Target, a HEAT repeat domain-containing protein from Nocardioides sp. KC13: MIATATELLGLLADESPESVRRIRHDTAPAEVWLEVLQRAPEHADTVALNKALPLTVLRVLAKSEDSRVRFAVVQKKRLSSDLLTQLATDPDEGIRLAVAEHRNTAQSTLRTLATDSWDRVRDAAERRLEDKSGS

Starting design, a 93-residue minibinder: ERRLARYLWIQAFERLYREFDADIRRRLRRLERDARFRAARREYAQLRYDIRKAYYAILDVDDDDDDDDDSLARLRRRLRPYAERYERFRARQ

Here is the predicted structure of the unmutated complex.
Amino acid sequence: MIATATELLGLLADESPESVRRIRHDTAPAEVWLEVLQRAPEHADTVALNKALPLTVLRVLAKSEDSRVRFAVVQKKRLSSDLLTQLATDPDEGIRLAVAEHRNTAQSTLRTLATDSWDRVRDAAERRLEDKSGS
Amino acid sequence: ERRLARYLWIQAFERLYREFDADIRRRLRRLERDARFRAARREYAQLRYDIRKAYYAILDVDDDDDDDDDSLARLRRRLRPYAERYERFRARQ
């Protein structure tokens, strides 16, 4: 468990294999993640790789200007349907495709994605709507 | 030591992934909205998605504890098709 922003910043600076493993797997209070994102925004992509991020932190990362960060967010299995609906309008078509394939995406959001400009997104959303309908 | 080898291999893949993603993003911007290149743009967008998904899938598998040489070999086998697709992509440049 990472207890403080100072501890997390130390791990980020160290870059040893053990420090990288801790950053990816350790829990921390949401306030620790948020403080580090504010103080050291250049580490957002590394922070986004953590497997135990609270939803409050994921909401912040979903608004990142860096599509790599937003793509890491959409890969999280525990993403809420409201955050997926927000990501369904992402300018990055790969993020929209990931939303169409995500298990937690709401049916209404899938219907919107079925009209997406990219045929891969439309096809993924249509397959998901067919699966949910039991046709 | 095996942890270090796996770590260094993942770091090398991460650098390749970042280079690939930057290259593909530039190409997609140039191909944006030009109907003459719709098929090429579609292929690049799908390739980019596949590689991005593979990267995060590999990081997800890293949850397993210290694996033996078989774990590293399995990782290399999973990555090979994407490295080959990327090299073919680069060769067309």
């Amino acid at each position: 468990m990472i207890a403080t922003a100072t501890e997390l910043l130390g791990l980020l600076a160290d870059e040893s294999p053990e420090s990288v493993r801790r950053i990816r797997h350790d829990t921390a209070p949401a306030e620790v993640w948020l403080e580090v994102l504010q103080r050291a925004p250049e580490h957002a992509d590394t922070v986004a790789l953590n497997k135990a991020l609270p939803l409050t932190v994921l909401r912040v990362l979903a608004k990142s200007e860096d599509s790599r960060v937003r793509f890491a967010v959409v890969q999280k299995k525990r993403l809420s349907s409201d955050l997926l609906t927000q990501l369904a309008t992402d300018p990055d078509e790969g993020i929209r495709l990931a939303v169409a394939e995500h298990r937690n995406t709401a049916q209404s959001t899938l219907r919107t994605l079925a009209t997406d400009s990219w045929d891969r997104v439309r096809d993924a959303a249509e397959r998901r709507l067919e699966d949910k309908s039991g046709s | 030591e095996r942890r270090l080898a796996r770590y260094l291999w993942i770091q090398a893949f991460e650098r390749l992934y970042r280079e690939f993603d930057a290259d593909i993003r530039r190409r997609l911007r140039r191909l944006e909205r030009d109907a003459r290149f719709r098929a090429a743009r579609r292929e690049y967008a799908q390739l980019r998605y596949d590689i991005r998904k593979a990267y995060y899938a590999i990081l997800d598998v890293d949850d397993d504890d210290d694996d033996d040489d078989d774990s590293l070999a399995r990782l290399r086998r999973r990555l090979r098709p994407y490295a080959e697709r990327y090299e073919r992509f680069r060769a067309r440049q």

The site ran across several target helices. Leu49, Phe71, Ala72 and Leu97 formed a nonpolar middle, with Pro17, Val20 and Arg24 to one side, Trp118 and Arg120 to the other, and charged residues such as Asp45, Lys51, Arg68 and Asp92 around it. All structures and outcomes here were computed, not measured. Each candidate made swaps in the template, the best binder so far, and was compared with it.

The first candidate carried Y56F. Binder Tyr56, in helix 2, lay against target Leu49, Phe71, Ala72 and Gln75 and hydrogen-bonded to the Arg68 backbone. Predicted binding was about the same. Phe56 kept the packing without the hydrogen bond, suggesting that the hydroxyl added little.

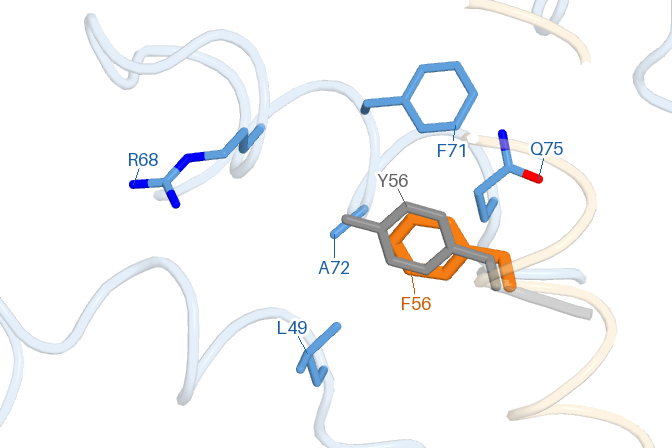
Y56F, with the old side chain gray, the new one orange, and target Leu49, Arg68, Phe71, Ala72 and Gln75 blue. Dashes in these pictures mark polar contacts in a single prediction; the text follows the consensus of the predictions, so the two can differ.

Y7E/R42I/Q46H/L59M replaced Tyr7, which met target Glu15, Pro17 and Val20, and residues touching target Asp119, Arg120 and Leu49, respectively. The predicted effect was neutral. Glu7 paired with target Arg24, Met59 moved onto that arginine, and His46 held Arg120. Salt bridges to target Asp119, Glu93 and Lys51 were lost, perhaps cancelling the gains.

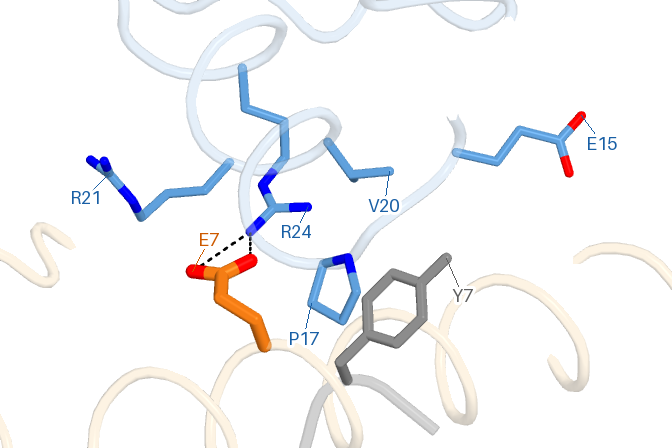
Y7E near target Glu15, Pro17, Val20, Arg21 and Arg24.

R48Y/Y56Q/L59D/D63Y changed Arg48, paired with target Asp92; Tyr56 and Leu59, on the nonpolar middle; and Asp63, on target His25 and Lys51. Predicted binding was weaker. Asp59 gained a salt bridge to target Arg24, but those from positions 48 and 63 vanished, and neither Gln56 nor Asp59 covered target Leu49. Any of these losses could have contributed.

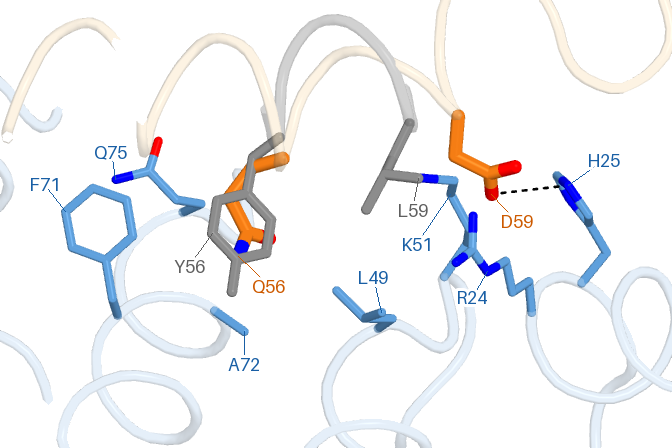
Y56Q/L59D near target Arg24, Leu49, Lys51 and Phe71.

In I10L/E14H/Y56H/D60E, Ile10 and Glu14 had no lasting contacts, Tyr56 sat by target Phe71, and Asp60 paired with target Lys51 and Lys77. The predicted effect was positive, and this became the template. Leu10 and His14 grazed target Arg24, His14 also brushed Leu49, and binder Arg48 gained a hydrogen bond to target Ser67. His56 and Glu60 kept only some earlier contacts, so a better overall fit seemed plausible, though no swap was isolated.

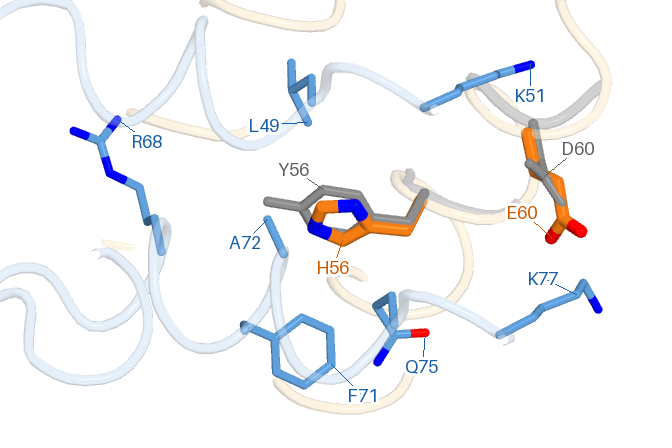
Y56H/D60E near target Leu49, Lys51, Phe71 and Lys77.

D21Y/R41H replaced Asp21, resting on target Arg68, and Arg41, paired with target Glu93. This candidate was expected to be a weaker binder. Tyr21 hydrogen-bonded to target Ser67, but binder Arg48 lost its own bond there and His41 found no partner. Removing two charges that complemented the target probably outweighed the new bond.

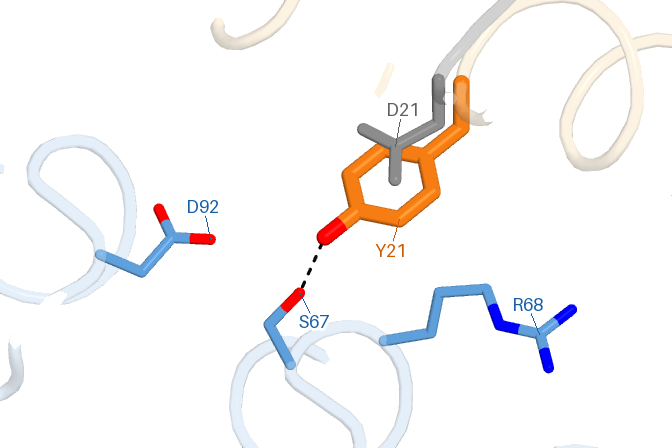
D21Y near target Ser67, Arg68 and Asp92.

R41K/Y55H/D63N altered the same arginine, along with Tyr55, just reaching target Leu49, and Asp63, against target His25. The predicted effect was negative. None of the new residues held a contact, although other binder positions gained some. Lysine kept the charge yet missed target Glu93, hinting that arginine's reach mattered.

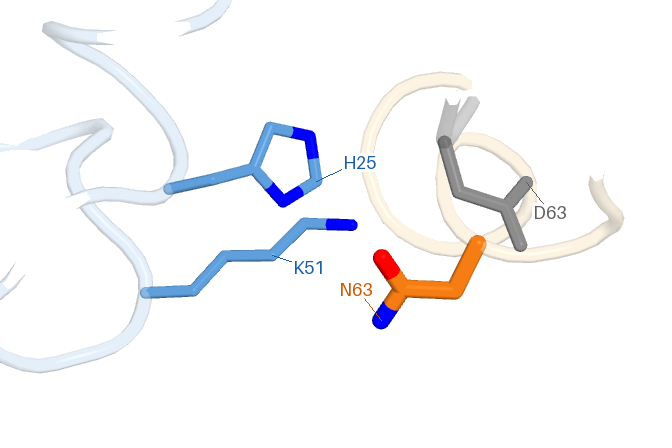
D63N near target His25 and Lys51.

Before Q46S/Y55F/D65P, Gln46 lay against target Arg120 and hydrogen-bonded to it, Tyr55 grazed target Leu49, and Asp65 had no partner. Predicted binding hardly moved. Ser46 kept the hydrogen bond, Phe55 settled on Leu49 and Pro65 stayed free, apparently leaving the interface equivalent.

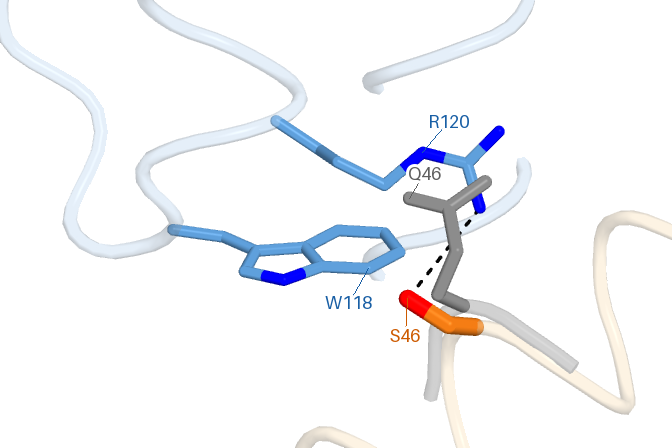
Q46S near target Trp118 and Arg120.

L4A/A45V/Q46S repeated the serine swap and changed Leu4, skimming target Pro17, and Ala45, on target Trp118. Predicted binding was stronger, and all three swaps were carried forward. Ala4 rested on Pro17, Val45 reached target Glu93 as well as Trp118, and binder Arg52 took over the bond to target Ser67. Since Q46S had appeared in a neutral candidate, closer packing at positions 4 and 45 was the likelier cause.

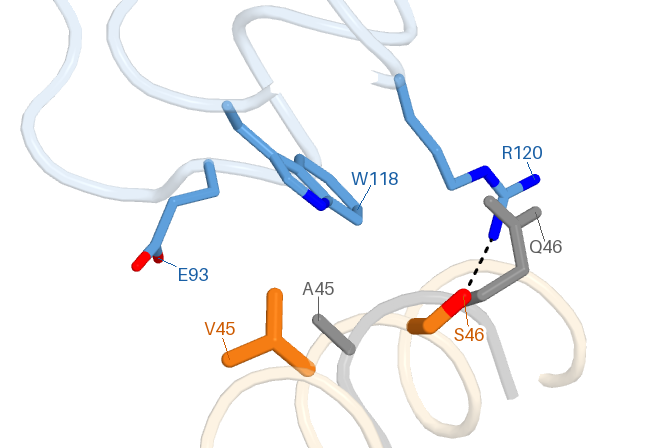
A45V/Q46S near target Glu93, Trp118 and Arg120.

A4W/R15V/R52L replaced Ala4 on target Pro17, Arg15 paired with target Glu15, and Arg52, which engaged target Ser67, Phe71 and Asp92. The result was expected to be a weaker binder. Trp4 stayed on Pro17 and Leu52 on Phe71, but both salt bridges and the bond from position 52 to Ser67 disappeared. Nonpolar packing apparently could not replace them.

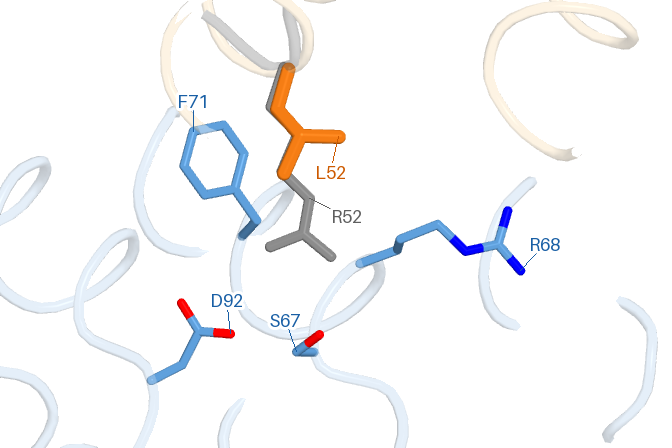
R52L near target Ser67, Arg68, Phe71 and Asp92.

A22D/L59I changed Ala22, which had no stable contact, and Leu59, which met target Arg24 and Leu49. Its predicted effect was positive, making it the template. Ile59 reproduced the leucine's contacts, while Asp22 formed a salt bridge with target Arg68. That added charge pair was the most visible explanation, although the swaps were not tested separately.

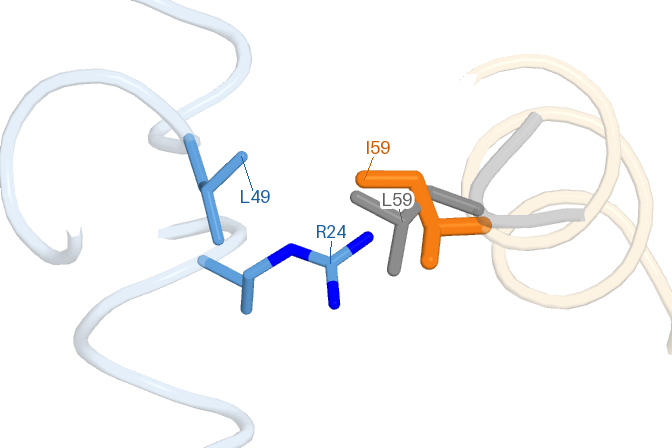
L59I near target Arg24 and Leu49.

P81R replaced a proline in binder helix 3 that had no target partner. Predicted binding was stronger, and the swap joined the template. Arg81 had no partner either, but binder His14 settled against target Asp45 and Thr46, while binder Arg48 lost its bridge to target Asp92. Proline disrupts helical backbone hydrogen bonding, so removing it may have helped through the fold.

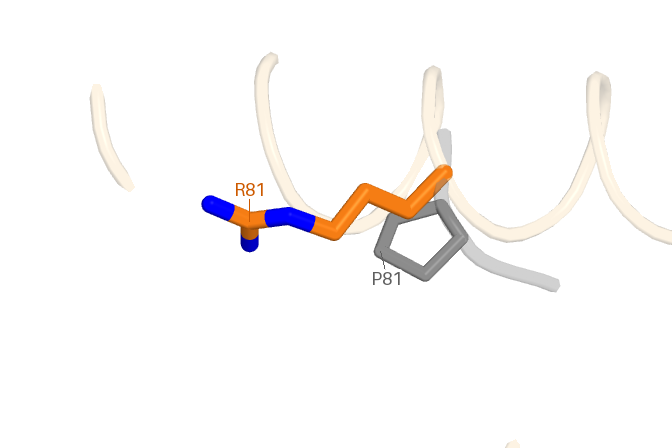
P81R, with no target residue close enough to draw.

Y7H changed a tyrosine that spanned target Pro17, Val20, Arg21 and His25 and hydrogen-bonded to that histidine. There was little predicted effect. His7 retained Pro17 and Val20, reached target Ser16 and bonded to the Glu15 backbone, possibly offsetting the lost contacts, including those of binder Ala4 and Gln11.

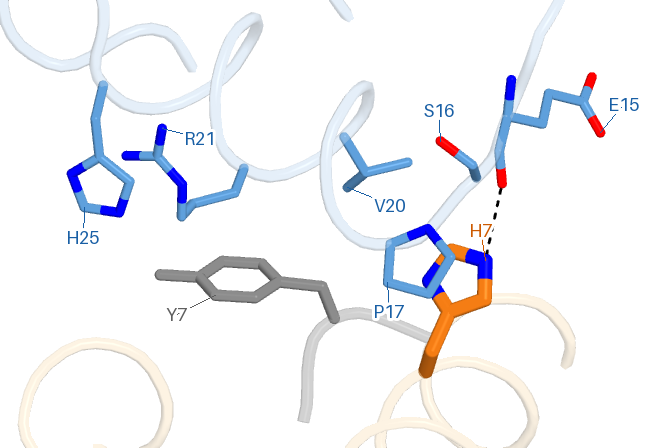
Y7H near target Glu15, Pro17, Val20 and His25.

In R18Q/D22Y/R48N, Arg18 had engaged target Asp45 and Thr46 while lying close to the like-charged Arg68. Asp22 had paired with that target arginine, and Arg48 had only grazed target Ser67 and Asp92. Predicted binding stayed level. Gln18 hydrogen-bonded to Asp45, while Tyr22 and Asn48 held nothing. Relief of charge repulsion may have balanced the lost salt bridges.

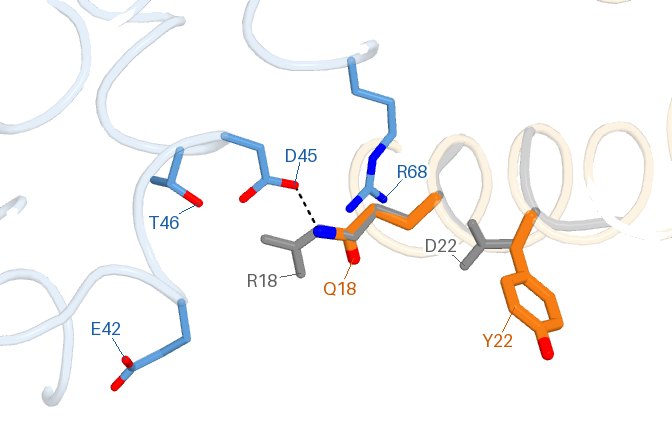
R18Q/D22Y near target Glu42, Asp45, Thr46 and Arg68.

R42L replaced an arginine lying on target Trp118. The predicted effect was neutral. Leu42 covered the same ring, joined by binder Ser46, suggesting that this contact did not need a charge.

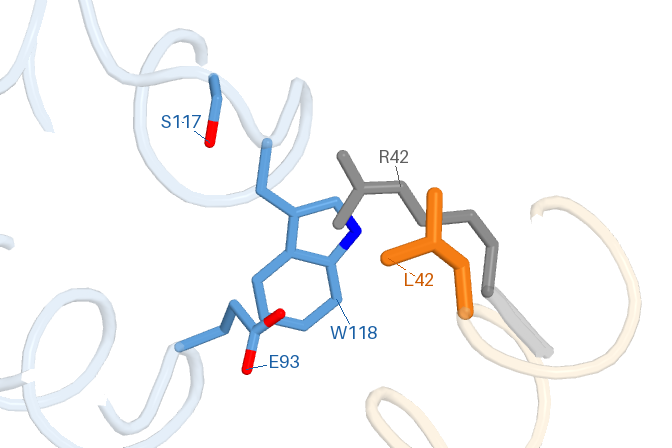
R42L near target Glu93, Ser117 and Trp118.

Q11G/H56F altered Gln11, against target Glu15 and Val20, and His56, against target Phe71, Ala72 and Gln75. The candidate was expected to bind about as well as the template. Phe56 added target Leu49, whereas Gly11 scarcely reached Val20, so packing gained in one place may have been spent in another.

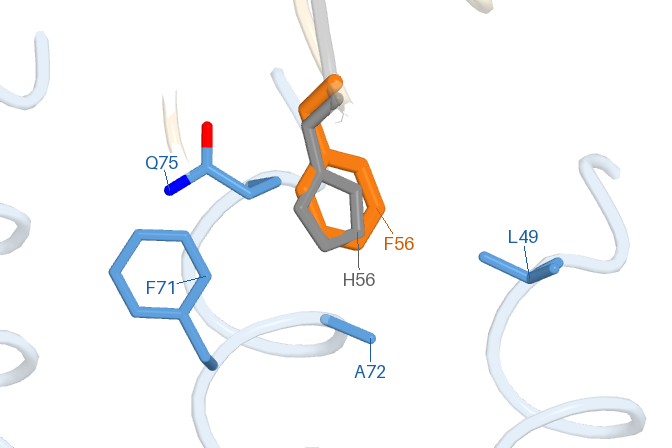
H56F near target Leu49, Phe71, Ala72 and Gln75.

L8A/R42L/Y44F/D62V changed Leu8, grazing target Pro17; Arg42, on target Trp118; Tyr44, without a partner; and Asp62, paired with target Lys51. Predicted binding was weaker. Contacts at the first three positions were unchanged, but Val62 lost the salt bridge and binder His14 loosened from target Asp45 and Thr46. With R42L neutral alone, the missing acid was a reasonable suspect.

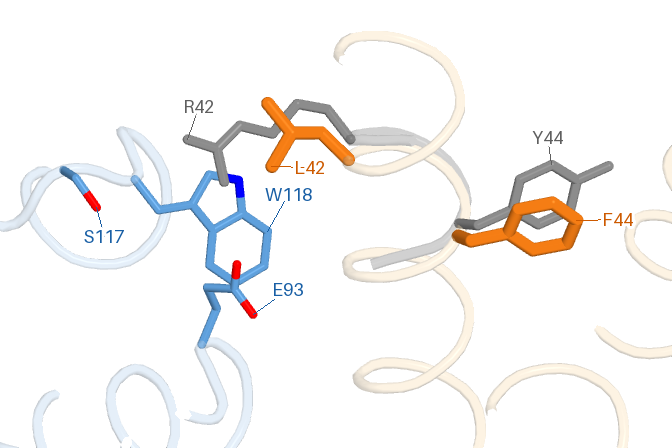
R42L/Y44F near target Glu93, Ser117 and Trp118.

L8V/H14Y/D62K revisited Leu8 and Asp62 and replaced His14, which sat on target Asp45, Thr46 and Leu49. Here the predicted effect was negative. Val8 rested on target Pro17, and Tyr14 kept a hydrogen bond to Asp45 but packed only against Leu49. Lys62 could not pair with the similarly charged target Lys51, again implicating the lost acid, though the bulkier Tyr14 may also have hurt.

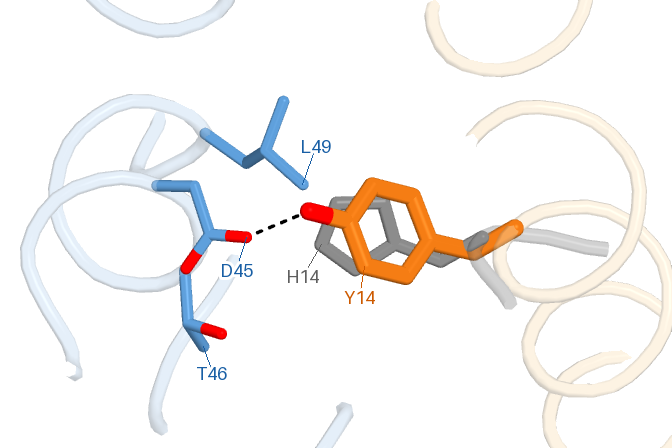
H14Y near target Asp45, Thr46 and Leu49.

R15K/D70A changed two residues without persistent target contacts in the template. Predicted binding was essentially unchanged, so the template stood. Lys15 paired with target Glu15 and Ala70 stayed free. The new bridge seemingly added little, as is common when water competes for charges.

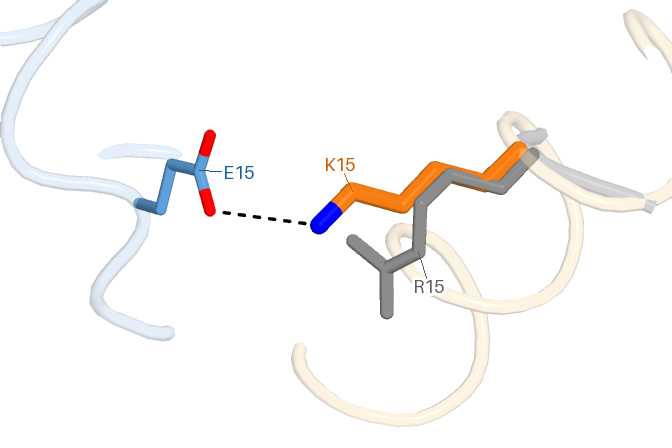
R15K near target Glu15.

The best design was the template reached with P81R, carrying L4A/I10L/E14H/A22D/A45V/Q46S/Y56H/L59I/D60E/P81R. Its predicted binding was far stronger than the starting design's, and its interface was modelled with confidence.

Final sequence: ERRAARYLWLQAFHRLYREFDDDIRRRLRRLERDARFRAARREYVSLRYDIRKAYHAIIEVDDDDDDDDDSLARLRRRLRRYAERYERFRARQ

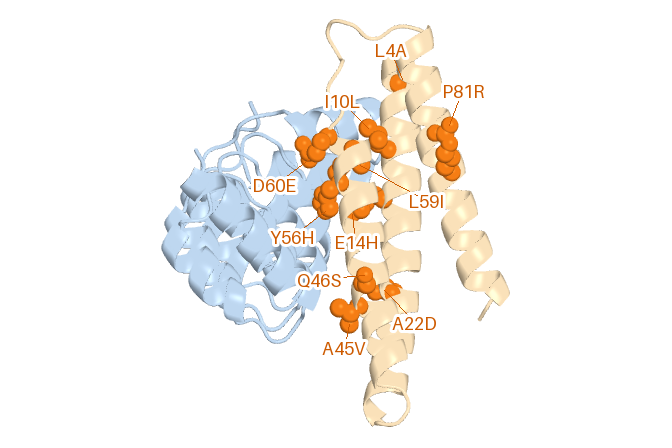
The final complex, with the target pale blue, the binder pale orange and side chains that differ from the start as orange spheres.

Overall, the predictions favored two binder helices with rings over the target's nonpolar middle. Binder Tyr49, never swapped, covered target Phe71, Gly94, Leu97 and Ala98, while position 56 accepted histidine, phenylalanine or tyrosine. On the flanks, the favored design placed a small Ala4 and an aromatic residue 7 on target Pro17, His14 by target Asp45, and nonpolar Val45 and Ile59 on target Trp118 and Leu49. Position 46 offered a hydrogen bond to target Arg120, and position 42 tolerated arginine or leucine.

Around that packing, the predictions favored complementary charges: binder Arg41 and Arg52 facing target Glu93 and Asp92, and binder Asp21 and Asp62 facing target Arg68 and Lys51. Every candidate that replaced one of these four had weaker predicted binding, though always alongside other swaps. Binder Arg18 and Asp22 also formed salt bridges but could be replaced together. The predictions argued against shortening the arginines at 41 and 52, removing the acids at 21 and 62, or leaving proline at position 81 in the supporting helix.